Interviewer: How does a small protein grip a surface that mixes an exposed strand edge, aromatic rings, prolines and charged side chains? That is the problem this site on Pneumocystis riboflavin kinase poses for a 71-residue minibinder.

The target is: MANMEIELADNLEPDSGPKYPYPIYLKGKVIKGYGRGRSELQLPTANISEEDIPKFLYSKTGIYYGWGRVMKEERNNVYLMVMSVGWNPYYNNKKLSAEVHFIHEFECDFYDEEIRLVIMGFIRPERNYISKELLIEDIQKDIIIAKKSLEREAYSSYKKDKFLIL

The starting binder is: MAVRLVRTIELPEEELTLDVEYEEERDRLGVLARFPAGGEVAGYIFPAPRSASDEELVRRAREAVAEIRRR

Computed backbone of the complex, before any changes:
């Protein structure tokens, strides 16, 4: 049976930097979501309006990672993010959604604010979960993978991208 | 569910290509702009109304690309 940690390490984007189709830049607006991220994942979660995200991204549901900023902040506060792209029953059964989990504790909500994202890679396809605990465990593993990937110089340099810092 | 490629807009002197897809469920366009940035081929994605002109799509892409390439 294949070792999952070895397979994930072997499938990380190259050390020289993101490879096609990454990096992918986008802007979105934060909308009220289900509100589960802070209580369940212990991380701030932003739901992005589906109207802001073209279908190109939704053709491959799963977990993406990269850098992000909430534009209401006047400073260069760019955070690691993971983005879960999948079906969301709150918008209706026919809509896909993107949930962005910022690795930062915010003091206040930022609904209706613009965010900017630089997507650096893809971690894994979407999975079905028997329980929320199993979902949380996998998202926590995804965050570890994203941190390891983004700490490499060719990836961390995007944190200073003028699209994000102005 | 599939999107349908409607057209590709090529601006070779700017090294910019826009793939324009029609999103049937949302009755709108999805645009993927491709351009070199920092030694890689970067993408910028954005939605647009079905009625958006090529000139408007290019204008929006140029603005974002200029911001990204400034570094």
């Amino acid at each position: 049976m294949a070792n999952m940690e070895i397979e994930l390490a072997d499938n990380l984007e190259p050390d020289s930097g993101p490879k096609y189709p990454y990096p992918i830049y986008l802007k979105g607006k934060v909308i009220k979501g289900y509100g589960r991220g802070r209580s369940e994942l212990q991380l701030p979660t932003a739901n992005i309006s589906e109207e802001d995200i073209p279908k190109f991204l939704y053709s491959k549901t799963g977990i993406y990672y990269g850098w992000g900023r909430v534009m209401k902040e006047e400073r260069n506060n760019v955070y690691l993010m993971v983005m879960s792209v999948g079906w969301n029953p709150y918008y209706n059964n026919k809509k896909l959604s993107a949930e962005v989990h910022f690795i930062h504790e915010f003091e206040c909500d930022f609904y209706d604010e613009e965010i900017r994202l630089v997507i650096m890679g893809f971690i894994r396809p979407e999975r079905n979960y028997i329980s929320k605990e199993l979902l949380i465990e996998d998202i926590q593993k995804d965050i570890i993978i994203a941190k390891k990937s983004l700490e490499r110089e060719a990836y961390s340099s995007y944190k200073k991208d003028k699209f994000l810092i102005l | 569910m599939a999107v349908r490629l409607v057209r590709t807009i090529e601006l070779p002197e700017e090294e910019l290509t826009l793939d324009v897809e029609y999103e049937e469920e949302r009755d709108r366009l999805g645009v993927l702009a491709r351009f070199p940035a920092g030694g890689e081929v970067a993408g910028y994605i954005f939605p647009a109304p079905r009625s958006a002109s090529d000139e408007e799509l290019v204008r929006r892409a140029r603005e974002a690309v200029a911001e990204i390439r400034r570094r």

Designer: It has to satisfy backbone hydrogen bonds while fitting the side chains around them. The starting binder pairs its fourth strand with the target's backbone at Pro23 and Tyr25, and reaches toward target residues 50 to 58 with neighboring strands and a loop. Every structure and outcome here comes from a prediction model, with nothing measured in a lab. Each design is compared with its parent, the best one so far.

Interviewer: Binder Tyr44, on that fourth strand, rests against the target's Tyr25 and Phe163. What does Y44F do?

Designer: The design is much less likely to bind, by the model, which finds no convincing placement for it. Phenylalanine keeps the ring and loses only the hydroxyl, so that polar group seems to matter, although the contacts identify no hydrogen-bond partner for it.

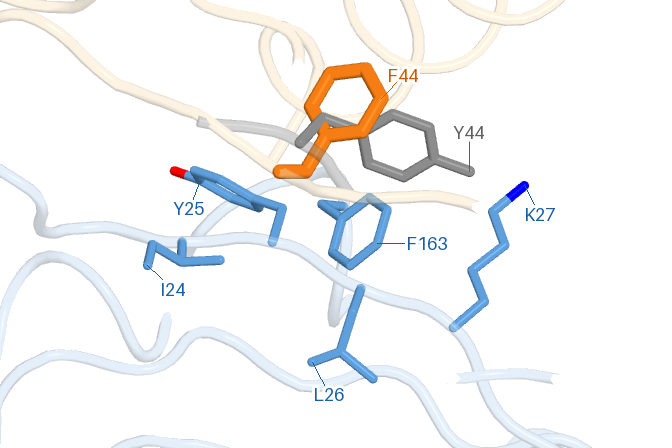
Y44F laid onto the parent's pose near target Tyr25 and Phe163, with the old side chain gray, the new one orange and target residues blue. In every panel, a dashed line is a polar contact in that particular model; the discussion ignores those that don't recur across predictions.

Interviewer: On the second strand, binder Glu23 touches the target's Pro54 and Lys55 and hydrogen-bonds to the Lys55 backbone. What about E23D?

Designer: Predicted binding is about the same. The shorter aspartate still touches Lys55 but loses Pro54 and the hydrogen bond. Small contacts shift elsewhere too. Keeping a negative charge beside the lysine may be enough.

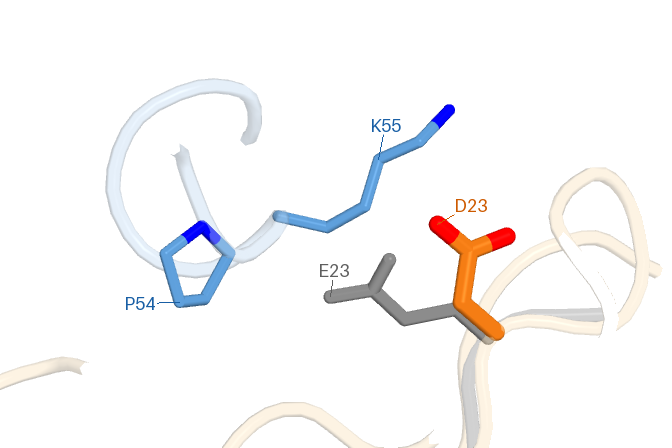
E23D beside target Pro54 and Lys55.

Interviewer: Binder Val41, on the fourth strand, only grazes the target's Tyr22 and Pro23. How does V41R fare?

Designer: By the model, binding becomes far less likely, and no reliable complex forms. A long, charged arginine may fit poorly by this aromatic, proline-rich loop, where valine is compact and suits a strand.

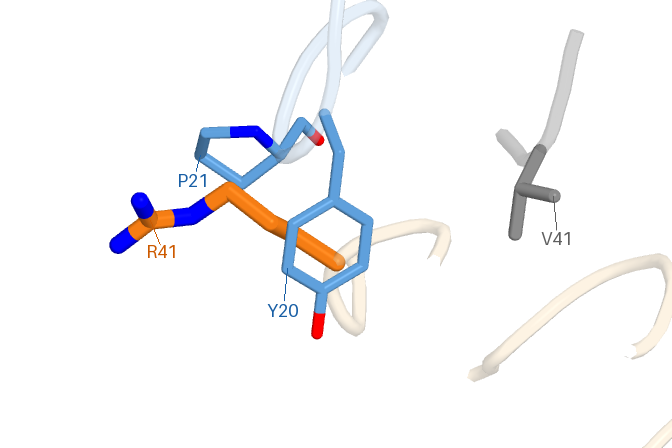
V41R overlaid on the parent's pose, near target Tyr20 and Pro21.

Interviewer: Next is R26K+F46L. The binder's loop residue Arg26 forms a salt bridge with target Glu50, hydrogen-bonds to the Glu50 and Ile53 backbone, and touches Tyr58. Binder Phe46 just brushes target Pro54.

Designer: This pair is much less likely to bind, with no dependable pose from the model. Lysine keeps the charge but lacks arginine's broad array of hydrogen-bond donors. That is a plausible cause, though losing the phenylalanine ring could also contribute.

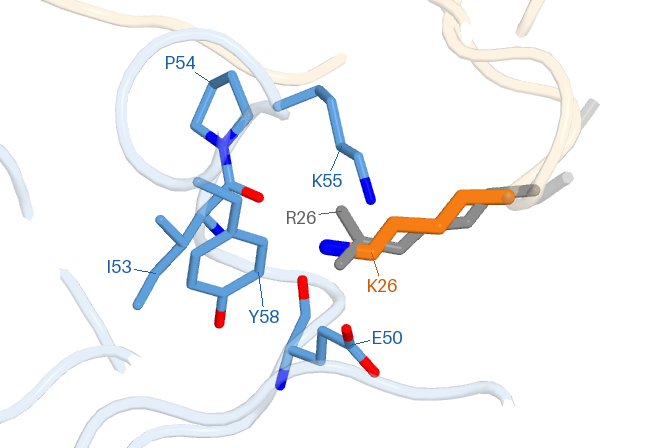
R26K overlaid on the parent's pose, near target Glu50, Ile53 and Tyr58.

Interviewer: Binder Val31, on the third strand, lies at the fringe of target Pro54 and Phe56. And V31I?

Designer: The model rates it about as likely to bind as the parent. Isoleucine makes the same glancing contacts, so its extra carbon apparently finds little to cover.

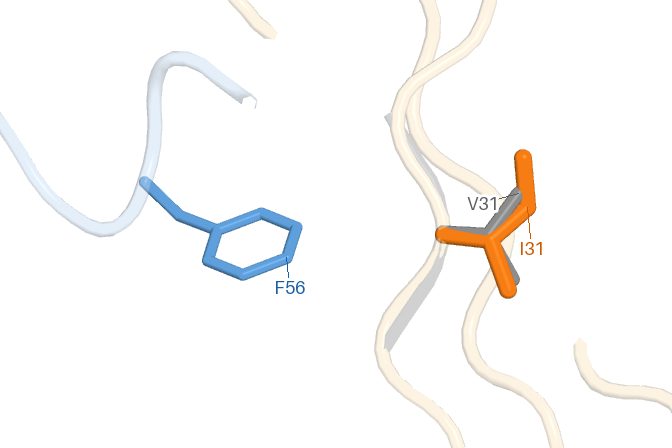
V31I near target Phe56.

Interviewer: V31L+E67G changes that valine along with Glu67, on the binder's helix, which forms a salt bridge with target Arg116. What follows?

Designer: A large fall in the predicted chance of binding, and no trustworthy pose. Glycine removes the salt bridge and tends to destabilize helices, while leucine branches differently from valine or isoleucine. Either could be responsible.

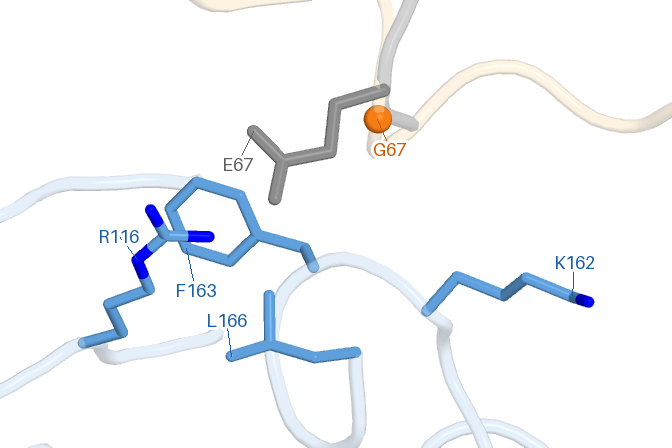
E67G overlaid on the parent's pose, near target Arg116, Lys162 and Phe163.

Interviewer: M1R+R71Q alters both ends of the binder. Met1 leans on target Lys55, and Arg71 scarcely reaches target Lys162.

Designer: The model makes this design far less likely to bind and cannot place it with confidence. Arginine would put a positive charge near Lys55, which may repel it, but the pair alone cannot establish that.

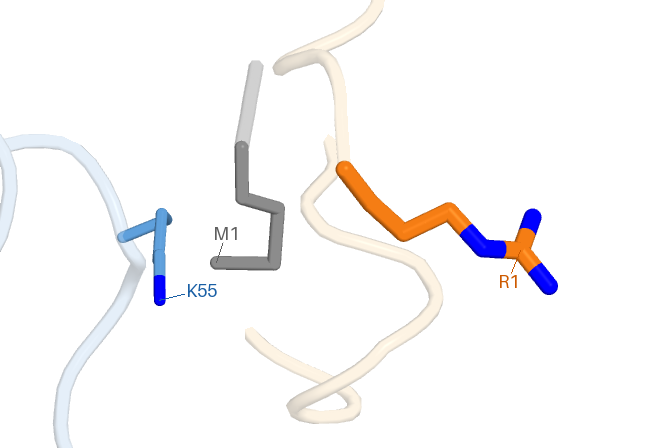
M1R overlaid on the parent's pose, beside target Lys55.

Interviewer: Binder Glu21, on the second strand, lies against target Phe56. What comes of E21Y?

Designer: There is no real change in the predicted chance of binding. Tyrosine also touches Phe56, so this spot seems to accept a ring without rewarding it.

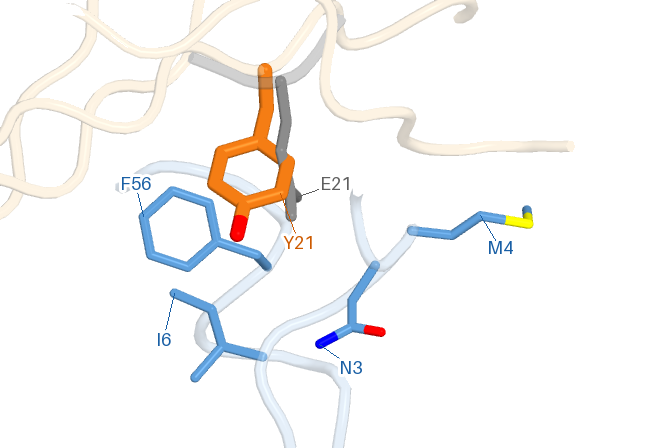
E21Y near target Phe56, Met4 and Ile6.

Interviewer: Binder Glu40, on the fourth strand, makes faint contact with the target's Ser16, Pro18, Pro23 and Tyr158. What does E40K do?

Designer: It is more likely to bind, by the model, and becomes the parent. Lys40 hydrogen-bonds to the backbone of target Ser16 and Pro18 and lies along Gly17 and Pro18. Binder Asp19 also picks up target Phe56. Lysine can donate hydrogen bonds to exposed carbonyls, which glutamate cannot, and that probably explains the gain.

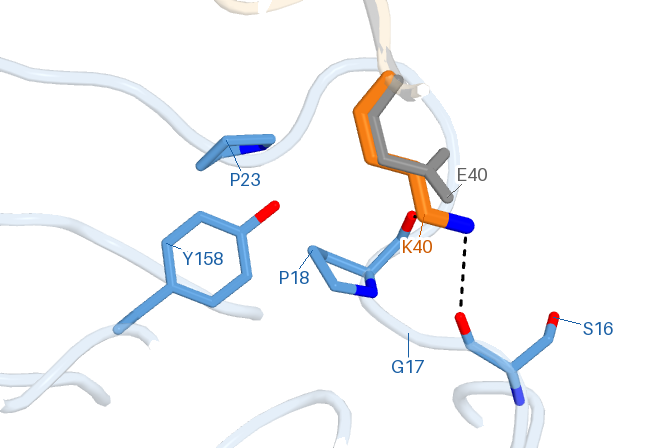
E40K beside target Ser16, Gly17 and Pro18.

Interviewer: Now A42Y+Y44L, along the same strand. Binder Ala42 sits against target Pro23 and Tyr25, and Tyr44 against target Tyr25 and Phe163.

Designer: Binding is much less likely in the prediction, which gives no settled complex. Tyrosine may crowd the space alanine occupies, while leucine removes both ring and hydroxyl at an already sensitive position. Their effects cannot be separated.

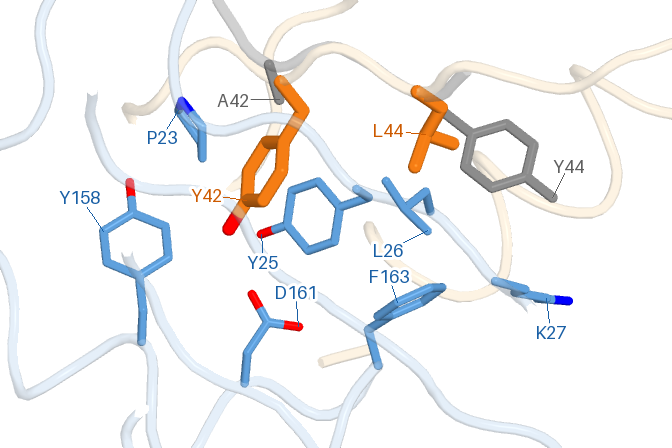
A42Y+Y44L overlaid on the parent's pose, near target Pro23, Tyr25 and Phe163.

Interviewer: In E23Q+I68L, binder Glu23 starts out hydrogen-bonded to the target's Lys55 backbone, and the helix residue Ile68 rests on target Tyr25 and Phe163. What happens?

Designer: The model finds it far less likely to bind. Leu68 keeps both aromatic partners, but Gln23 loses Lys55 and only skims target Ile53 and Pro54. Binder Arg28 also loses its hydrogen bonds to the backbone of target Glu50, Glu51 and Ile53. Since aspartate is tolerated at 23, the lost charge is a reasonable suspect, though leucine may share the blame.

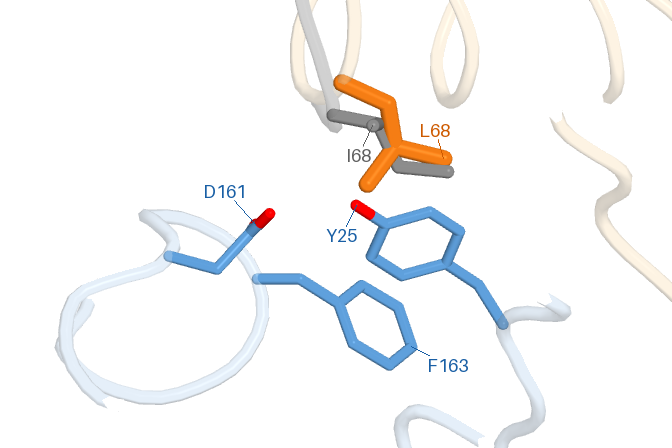
I68L beside target Tyr25 and Phe163.

Interviewer: What about R71Q alone? In this parent, the binder's Arg71 has no consistent partner on the target.

Designer: Its chance of binding holds level, by the model. Gln71 touches target Asp161 and Lys162 and hydrogen-bonds to the Lys162 backbone, while binder Asp19 loses Phe56. This points to M1R as the trouble in the earlier pair, although the parent now differs.

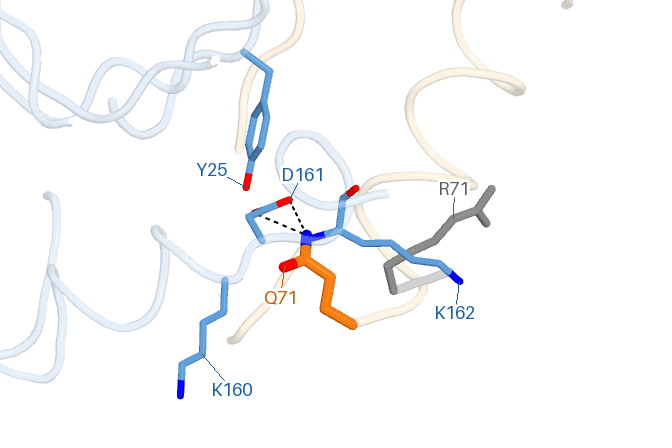
R71Q near target Asp161 and Lys162.

Interviewer: Take E21Q+G43I. Binder Glu21 touches target Phe56, and Gly43 pairs backbone to backbone with target Pro23 and Tyr25.

Designer: The model calls this design more likely to bind, so both substitutions carry forward. Ile43 keeps the pairing and adds packing against target Tyr20 and Pro21, while Gln21 hardly reaches Phe56. Binder Asp19 and Ile45 lose touch with target Phe56 and Leu57, respectively. Isoleucine favors strands and covers nonpolar surface that glycine cannot, a plausible benefit, but neither substitution is tested alone.

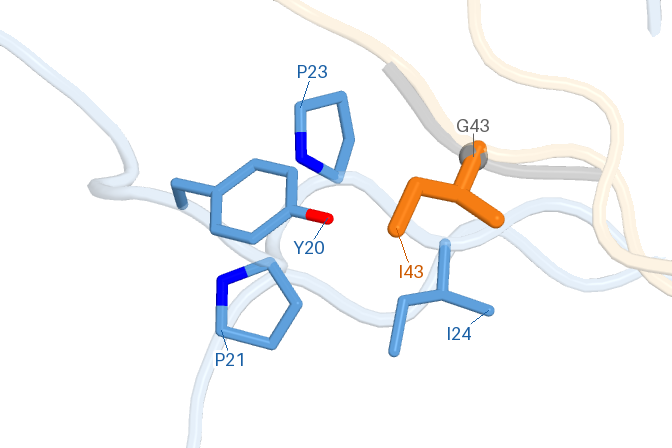
G43I beside target Tyr20, Pro21 and Pro23.

Interviewer: Binder Pro47, further along the fourth strand, sits against target Asp52 and Pro54. How about P47V?

Designer: That leaves the binder much less likely to bind, and the model settles on no pose. Valine's branching next to the backbone may suit this spot poorly, but the contacts do not show why.

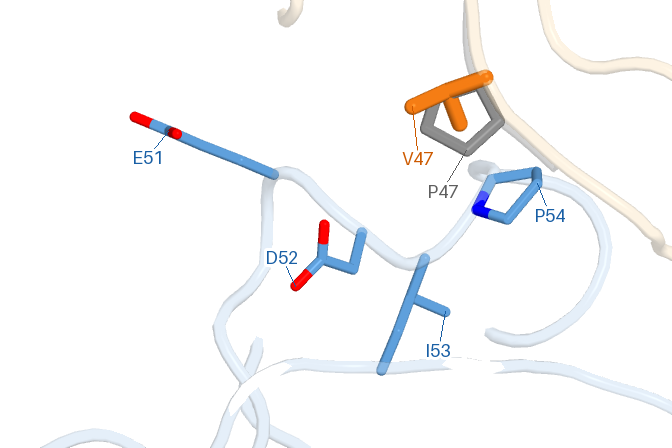
P47V overlaid on the parent's pose, near target Asp52 and Pro54.

Interviewer: Then L32F+Y44W. Binder Leu32, on the third strand, meets target Phe56, and Tyr44 now touches target Tyr25, Leu26, Lys27 and Phe163.

Designer: The predicted likelihood of binding drops sharply, with no credible complex. Both side chains grow and may overfill their spaces. Tryptophan also lacks the hydroxyl, like the other replacements at 44, though Phe32 could contribute.

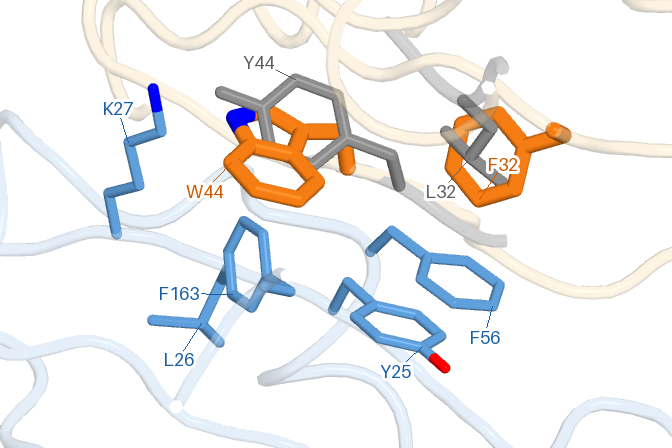
L32F+Y44W overlaid on the parent's pose, near target Tyr25, Phe56 and Phe163.

Interviewer: Binder Ala37, on the third strand, has no regular contact with the target. What does A37V do?

Designer: It is more likely to bind, by the model, and is the new parent. Val37 makes no regular contact either. Binder Lys40 rests on target Pro18, as it does when first introduced. Valine might steady the sheet nearby, but the contacts don't explain the gain.

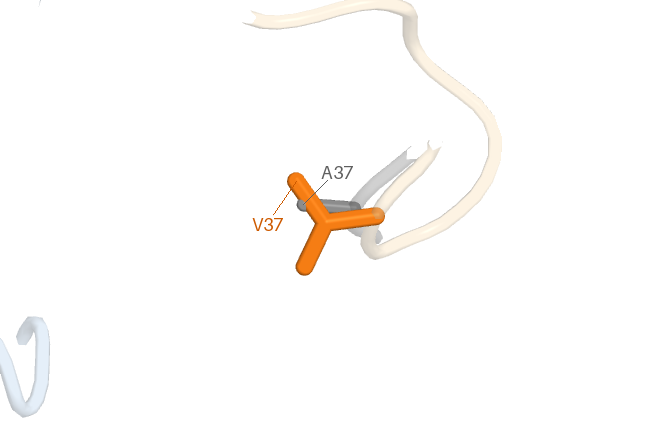
A37V, with no target residue close enough to be drawn.

Interviewer: The binder's loop residue Glu25 forms a salt bridge with target Lys55. And E25D?

Designer: The model sees about the same chance of binding. Asp25 keeps the salt bridge and lies against the lysine, whose flexibility probably accommodates the shorter acid.

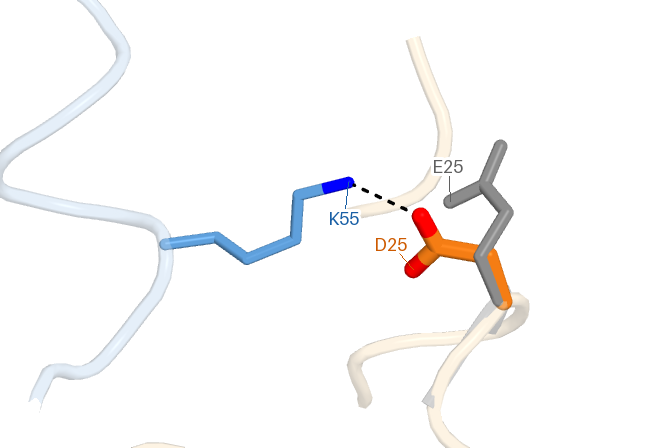
E25D beside target Lys55.

Interviewer: In V41I+P47N, binder Val41 now rests on target Tyr20, and Pro47 on target Asp52 and Pro54. How does that fare?

Designer: It is neither more nor less likely to bind, by the model, so the parent stays. Ile41 keeps Tyr20, and Asn47 touches Pro54 and hydrogen-bonds to the target's Ile53 backbone. Binder Arg28 loses its bond to that backbone, and Glu25 loses its salt bridge. Proline is evidently replaceable here, perhaps because asparagine offers a side-chain hydrogen bond that valine cannot.

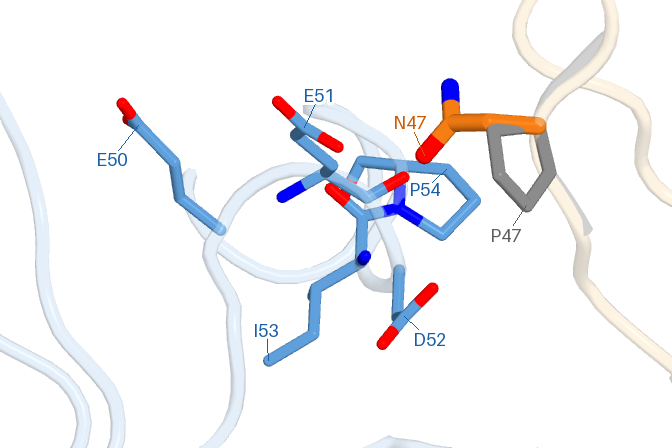
P47N near target Asp52, Ile53 and Pro54.

Interviewer: Which design comes out best overall?

Designer: The one carrying E21Q+A37V+E40K+G43I. By the model, it is far more likely to bind than the starting design, and its interface is confidently placed.

Its sequence is: MAVRLVRTIELPEEELTLDVQYEEERDRLGVLARFPVGGKVAIYIFPAPRSASDEELVRRAREAVAEIRRR

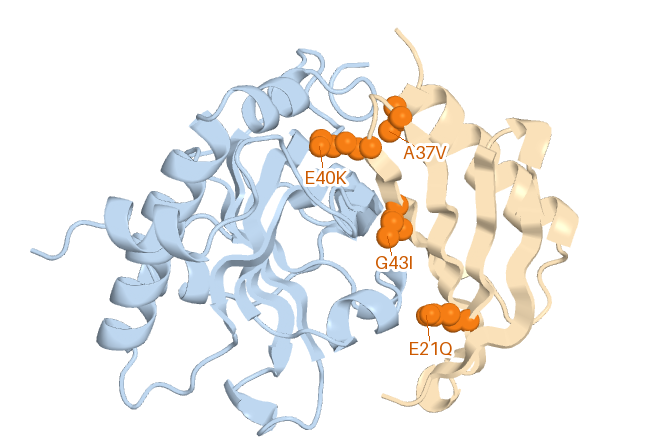
The final complex, with the target pale blue, the binder pale orange and side chains that differ from the start as orange spheres.

Interviewer: So what does this target want from a binder?

Designer: The predictions favor a strand paired with the target's Pro23 and Tyr25 through binder positions 43 and 45, both isoleucine in the best design. Along it, they favor lysine at 40 for the target's loop backbone, a compact hydrophobic residue at 41, and tyrosine at 44 against target Tyr25 and Phe163. Valine at 37 helps without a direct contact.

Around target residues 50 to 56, the favored arrangement has arginines at binder positions 26 and 28 bonding to backbone, acids of either length at 23 and 25 beside Lys55, and Leu32 on Phe56. On the helix, Glu67 pairs with target Arg116 and Ile68 covers the aromatic patch. The evidence for these is less direct, coming mostly from contacts and paired substitutions.

The clearest things to avoid are removing the hydroxyl at 44, arginine at 41 and valine at 47. Paired substitutions also caution against extra bulk at 32 or 42, a neutral residue at 23 and a positive side chain at position 1, near the target's Lys55.